Engineer: The target is the ribonuclease P protein component from Waddlia chondrophila.

Target sequence: MRACFSKQSRLLKKYQFLRVVRYGKRHAGNFLVVESVKNRLNRSRLGITVSRKFGKAVQRNRFKRLIREGFRQLGSLRNSGIDIHVKPRSKAKDVDFEMMRTELSALLKFVLESC

Starting nanobody sequence: QVQLVESGGGLVQPGGSLRLSCAASGSISSFFLVGWYRQAPGEQRESVASMFSDGSTLYADSVKGRFTISRDNAKNTVALQMNSLKPEDTAVYYCHALRFIGGRAVTYWGQGTQVTVSS

Backbone model:
């Protein structure tokens, strides 16, 4: 199966981000915080916030790429109509890539099962 | 309160096999994720293999095709079958479990078991 990440799969506008962050259900792991809320679309959307305090641009872009890949690889999420926001906790700066990938998968699967 | 106890570590020659086992004191079916991590001297702890409650799995790229995670809910155990072992697999291996309490991921760790692959 090949997953695509398009503009339609992104939280693009400020009010979309704020709706998820303010009114969404919050789920936290050791490294990541995920907020989610149902939308009225036939597709899910992903927003990622990572501040300059997390690291330099290369590290921030690597983080974003990891999150997008995890979202894309969980195919049942694509059409579930959920707006999702992901941000790192401070512990995520120095964590192994595979540990973060595993936690992301657990959080996304939990969000999907809770809908 | 959950306790995880690993067993099955030891010394093995390259190309050999070992089977690790992890016994849980609570019901293993209550975990959203069970898995194995490892840490070599001077290295950060890394994920090796994970199994989610729906039966799906994730493996580190370095172990794909060689390691297999499984669980036995009746015996309340998680296993890691390690085949075609390499010196690079030498590490302390930790059993790991995760469940959600009030929307927060809560993780549990075993004490670790040493695996040594000597060339």
């Amino acid at each position: 199966m090949r997953a695509c990440f398009s503009k339609q799969s992104r939280l693009l506008k400020k009010y979309q981000f704020l709706r998820v962050v303010r009114y969404g259900k919050r789920h936290a792991g050791n490294f990541l915080v995920v907020e989610s809320v149902k939308n009225r679309l036939n597709r899910s959307r992903l927003g990622i916030t990572v501040s300059r305090k997390f690291g330099k641009a290369v590290q921030r872009n690597r983080f974003k790429r990891l999150i997008r890949e995890g979202f894309r690889q969980l195919g049942s999420l694509r059409n579930s109509g959920i707006d999702i926001h992901v941000k790192p906790r401070s512990k995520a700066k120095d964590v192994d890539f595979e540990m973060m990938r595993t936690e992301l998968s657990a959080l996304l699967k939990f969000v999907l099962e809770s809908c | 309160q959950v306790q995880l106890v690993e067993s099955g570590g030891g010394l093995v020659q390259p190309g050999g096999s070992l089977r690790l086992s992890c016994a849980a004191s609570g019901s293993i079916s209550s975990f959203f994720l069970v898995g194995w991590y490892r840490q070599a001297p001077g290295e950060q702890r890394e994920s090796v293999a994970s199994m989610f409650s729906d039966g799906s799995t994730l493996y580190a790229d370095s172990v794909k095709g060689r390691f297999t995670i499984s669980r036995d809910n009746a015996k309340n155990t998680v296993a890691l079958q390690m085949n075609s072992l390499k010196p690079e697999d030498t590490a302390v291996y930790y059993c790991h479990a995760l469940r959600f309490i009030g929307g927060r991921a809560v993780t549990y760790w075993g004490q670790g078991t040493q695996v040594t692959v000597s060339s």

All structures and binding effects discussed here are computed, not measured.

With each chain numbered sequentially, what does G103K in the binder's CDR3 do?

Analyst: G103 makes a backbone-to-backbone hydrogen bond with target A28. The swap is predicted to improve binding, so this variant becomes the parent for further swaps. Lysine keeps the bond and lies against target R26 and H27, so its long side chain probably adds packing along a strand that glycine leaves uncovered.

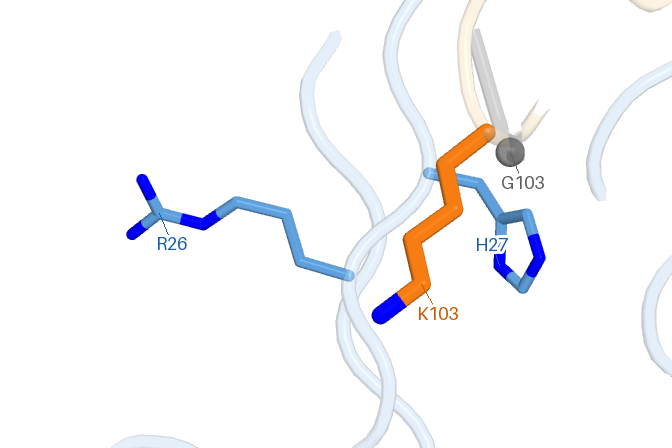
G103K beside target R26 and H27, with the old side chain in gray, the new one in orange and target residues in blue. Throughout, dashed lines are the polar contacts of just the one model drawn; the text follows the consensus of the predictions, so the two can differ.

Engineer: What about F52Q in CDR2?

Analyst: F52 rests on S105, A106 and K109 of a target helix. Predicted binding is far weaker, and the parent stays. The variant has no reliable placement on the target. A flexible, polar glutamine is likely a poor substitute for a flat, nonpolar ring on this patch.

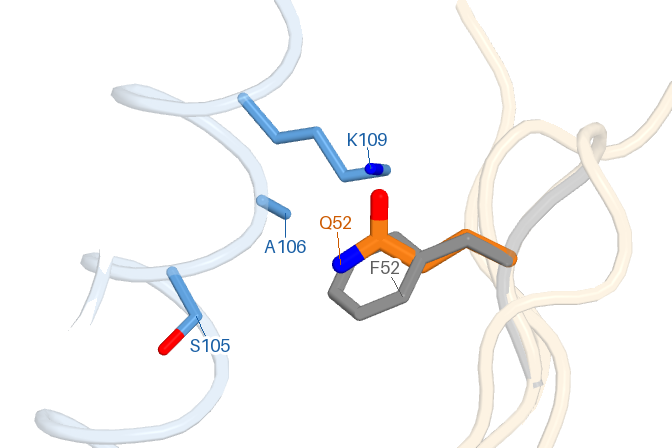
F52Q laid onto the parent's pose, with target S105, A106 and K109.

Engineer: How does L98I in CDR3 fare?

Analyst: L98 sits against target A106. The variant is a better predicted binder and becomes the parent. Isoleucine reaches both T102 and A106 on the target. Elsewhere, binder Y37 gains packing and a hydrogen bond to the backbone at target E98, and binder F100 picks up target A106 as binder F52 loses it. Branching nearer the backbone may let the whole face settle differently against the helix.

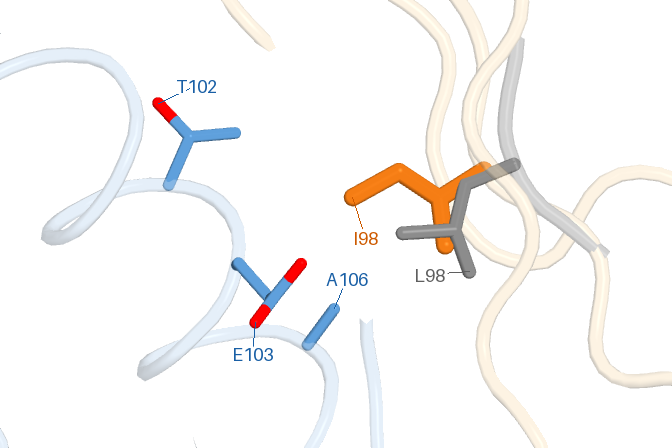
L98I with target T102, E103 and A106.

Engineer: And F52N?

Analyst: In this parent, F52 contacts target S105 and K109. The swap is predicted to impair binding severely and is dropped. No dependable bound arrangement emerges. Asparagine and glutamine differ in length yet fare alike, which suggests that the loss of the ring is what matters.

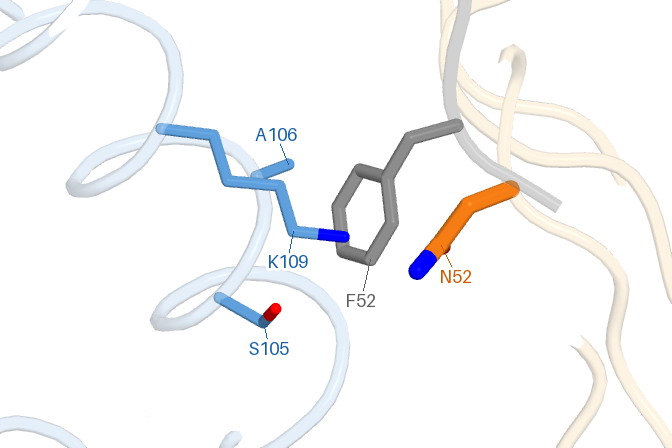
F52N with target S105, A106 and K109.

Engineer: What happens with D54Y, also in CDR2?

Analyst: D54 forms a salt bridge with target K109, though it also lies near the negative target E113. The variant is predicted to bind worse, so aspartate stays. The binder adopts a different pose, with Y54 lying against target N30 and hydrogen bonding to it through the backbone. The salt bridge may be worth more than relief from the nearby like charge.

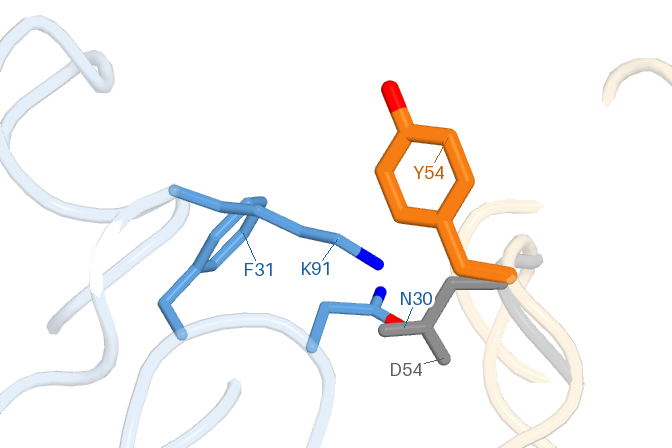
D54Y with the parent laid onto the new pose, showing target N30, F31 and K91.

Engineer: What does F100I do in CDR3?

Analyst: F100 nestles against target A106, L107 and F110. The swap is predicted to diminish binding greatly and is not kept. Where this variant would sit is uncertain. Isoleucine is also hydrophobic, so this nonpolar patch seems to need the shape or reach of phenylalanine as well.

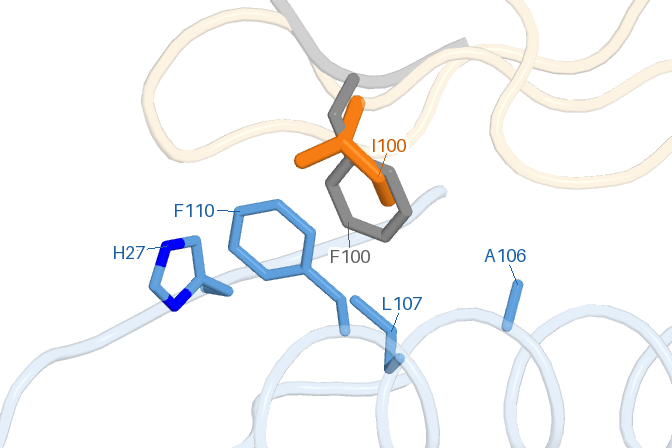
F100I with target H27, A106, L107 and F110.

Engineer: How about V34M in CDR1?

Analyst: V34 has no consistent contact with the target. Predicted binding is stronger, and M34 joins the parent. Methionine makes no lasting contact either, so the contacts do not explain the gain. An effect on the nanobody's internal packing is possible, but that is a guess.

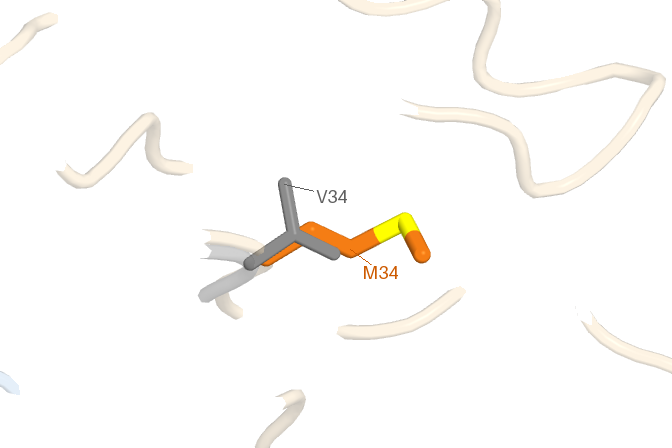
V34M, with no target residue close enough to be drawn.

Engineer: What comes of K103R+R104Q in CDR3?

Analyst: K103 lies along target R26 and H27 and holds the backbone bond to A28. Binder R104 touches target A28, near the positive target R89. Together the swaps are predicted to boost binding, and both carry forward.

R103 keeps lysine's contacts and extends to target K25, despite their like charges. Q104 hydrogen bonds to the backbone of target A28 and removes a positive charge near R89. Wider packing, the new bond or reduced repulsion could each help, and neither swap can be credited alone.

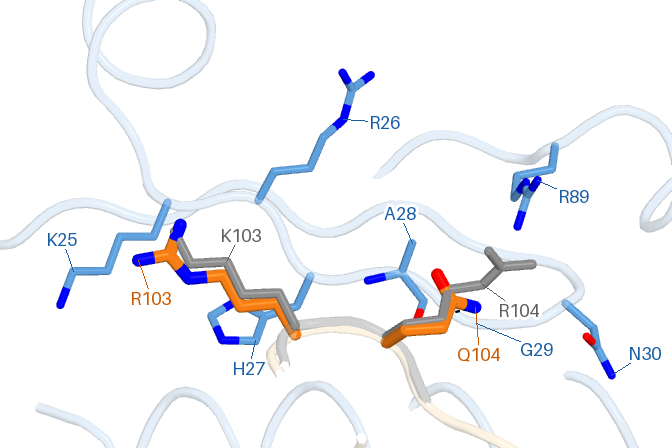
K103R+R104Q with target K25, R26, H27, A28, G29, N30 and R89.

Engineer: And S50N+A105V?

Analyst: S50 in CDR2 only grazes target T102, while A105 in CDR3 shares a backbone hydrogen bond with target A28. This is a much poorer predicted binder, and neither swap is kept. N50 still just brushes T102. V105 retains the bond and adds contact with target A28, G29 and L107, so more contact is no guarantee of a gain. Either larger side chain might crowd its surroundings, but their effects cannot be separated.

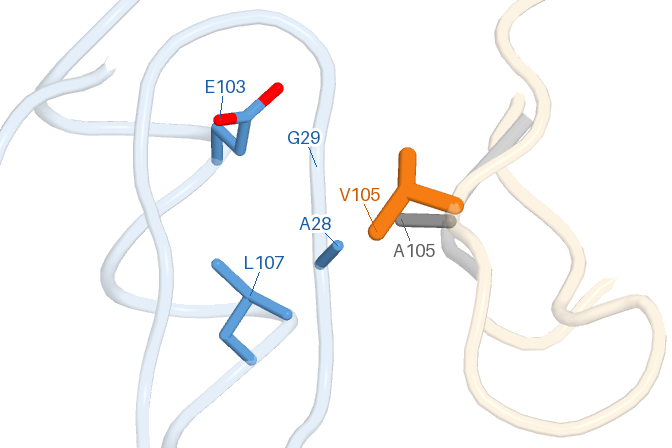
A105V with target A28, G29, E103 and L107.

Engineer: What does G102Y do in CDR3?

Analyst: G102 makes only glancing contact with target F110. Predicted binding is essentially unchanged, and the parent keeps glycine. Tyrosine also merely skims F110, so the position appears to have room for a ring without offering it much to hold.

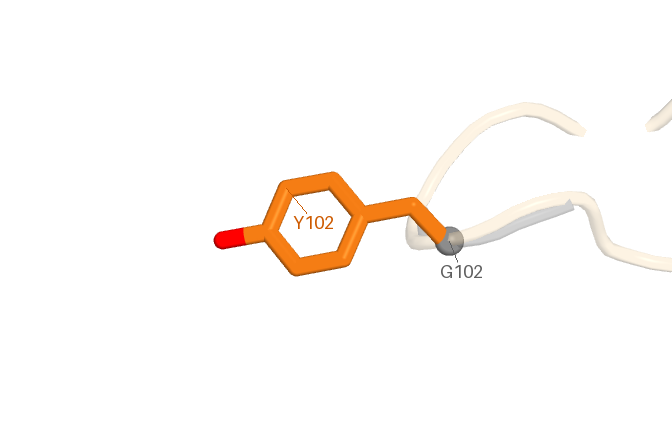
G102Y, with no target residue near enough to be drawn.

Engineer: How does A105D fare?

Analyst: A105 pairs its backbone with that of target A28. The variant is predicted to bind far worse and is set aside. Aspartate forms a salt bridge with target R26, but in a different pose and without the A28 bond. A small, neutral side chain probably suits the close approach of the two backbones, which would also fit the variant containing valine.

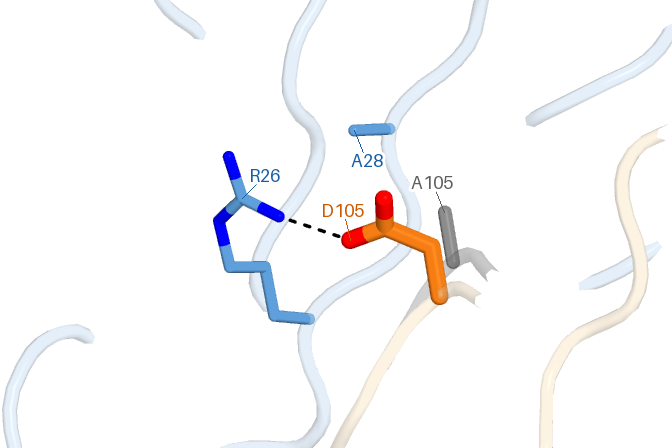
A105D with the parent laid onto the new pose, showing target R26 and A28.

Engineer: What about F100W+R103L?

Analyst: F100 covers target A106, L107 and F110, while R103 runs along target K25, R26 and H27 and bonds to the A28 backbone. The pair is predicted to impair binding greatly, so the parent stands. There is no trustworthy pose from which to read new contacts. The swaps could disturb the hold on the helix, the strand or both, and this variant cannot tell us which.

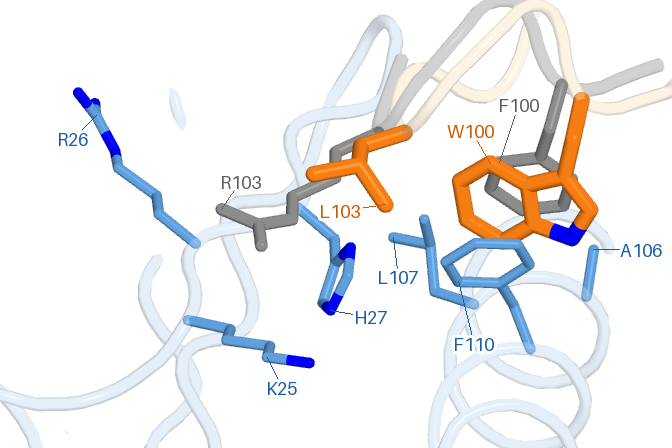
F100W+R103L with target K25, R26, H27, A106, L107 and F110.

Engineer: And F100S?

Analyst: The parent's ring again lies on target A106, L107 and F110. With serine, predicted binding is much weaker, and F100 stays. The variant finds no well-defined position on the target. A small, polar side chain would likely leave that hydrophobic patch uncovered.

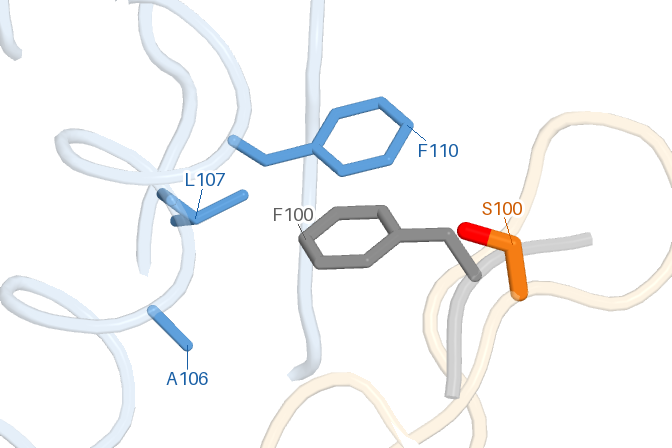
F100S laid onto the parent's pose, with target A106, L107 and F110.

Engineer: What happens with F32Q in CDR1?

Analyst: F32 spans A106, K109, F110 and E113 on the target helix. The swap is predicted to diminish binding sharply and is dropped. Glutamine keeps only the F110 contact. Binder D54 is no longer close to target E113, but any relief from that repulsion seems small beside the loss of a ring that bridges successive helical turns.

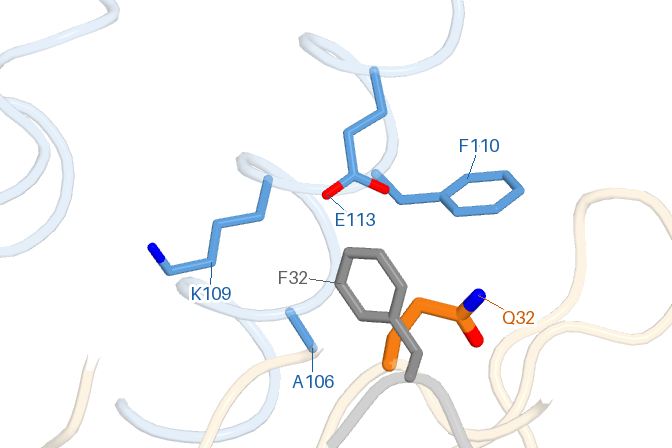
F32Q with target A106, K109, F110 and E113.

Engineer: How about Y59K in CDR2?

Analyst: Y59 has a backbone hydrogen bond to target R101 in the starting design, but no persistent target contact in the current parent. The variant is predicted to bind better and becomes the parent. Lysine has no regular contact either, and binder L33 stops touching target T102. These contacts leave the improvement unexplained.

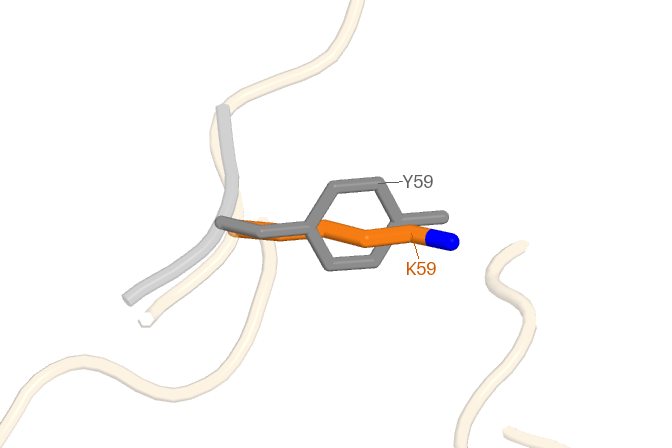
Y59K, with no target residue close enough to be shown.

Engineer: What does I98R do in CDR3?

Analyst: In this parent, I98 only lightly touches target T102, E103 and A106. Arginine makes a far poorer predicted binder, so isoleucine stays. No clear binding pose emerges, even with the negative target E103 nearby as a possible partner. The space probably suits a compact, nonpolar residue and cannot accommodate a long, charged one.

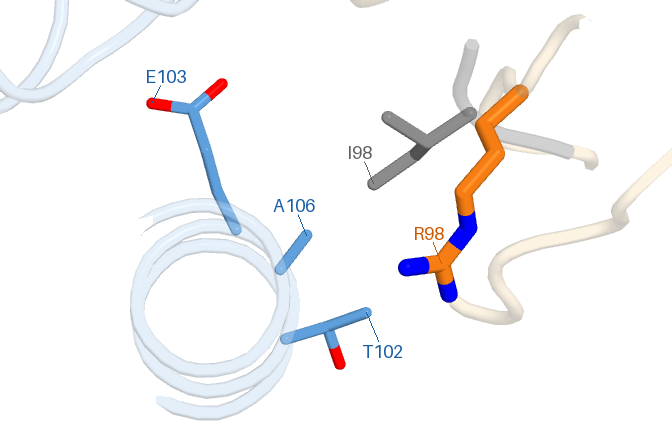
I98R with target T102, E103 and A106.

Engineer: And F100W by itself?

Analyst: F100 still sits on target A106, L107 and F110. The variant is predicted to bind much worse and is not kept. It cannot be placed reliably, so tryptophan is enough to cause a large predicted loss without R103L. Its larger ring system may not fit. Taken with isoleucine and serine, this points to a site matched to phenylalanine's size and shape.

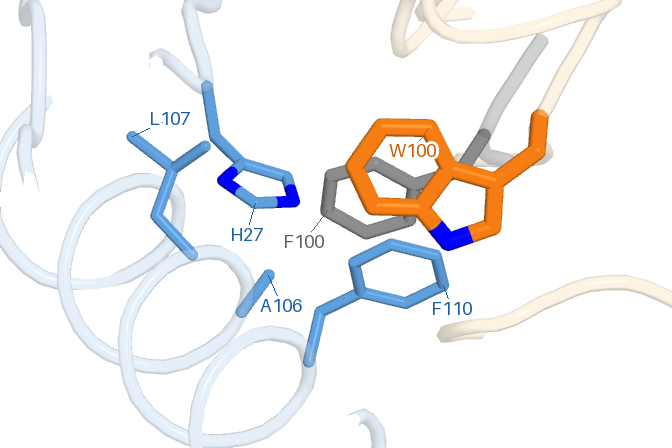
F100W laid onto the parent's pose, with target H27, A106, L107 and F110.

Engineer: Which design comes out best overall?

Analyst: The one carrying V34M+Y59K+L98I+G103R+R104Q. It is predicted to bind far better than the starting nanobody, with a well-defined modelled interface.

Final sequence: QVQLVESGGGLVQPGGSLRLSCAASGSISSFFLMGWYRQAPGEQRESVASMFSDGSTLKADSVKGRFTISRDNAKNTVALQMNSLKPEDTAVYYCHAIRFIGRQAVTYWGQGTQVTVSS

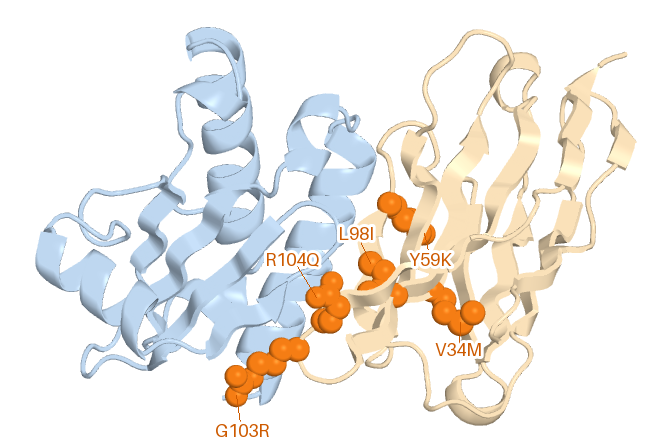
The whole final complex, with the target in pale blue, the binder in pale orange and the side chains that differ from the start as orange spheres.

Engineer: What does this target want from a binder?

Analyst: The predictions favor phenylalanines at binder positions 32, 52 and 100, covering the target helix from S105 to E113. Every replacement tried there brings a large predicted loss. Only polar amides are sampled at 32 and 52, but at 100 even isoleucine and tryptophan fall short. Beside these rings, the preference is for compact, nonpolar isoleucine at 98 and for aspartate at 54, which pairs with target K109. Binder S56 also hydrogen bonds to K109, while framework Y37 meets target E98 and T102 and framework W109 rests on target M99, though no swap tests those supporting residues.

Along the target strand, the predictions favor hydrogen bonds from binder positions 103 to 105 to the backbone of target A28. That goes with a long side chain such as lysine or arginine at 103 and a small alanine at 105. Neutral glutamine at 104 is favored in combination with R103. Binder M34 and K59 also improve predicted binding, for reasons the contacts do not reveal.

The predictions argue against trading away the phenylalanines, giving up the salt bridge at 54, or placing arginine at 98 or aspartate at 105. They favor a binder that keeps its close fit on the helix while adding packing along the strand.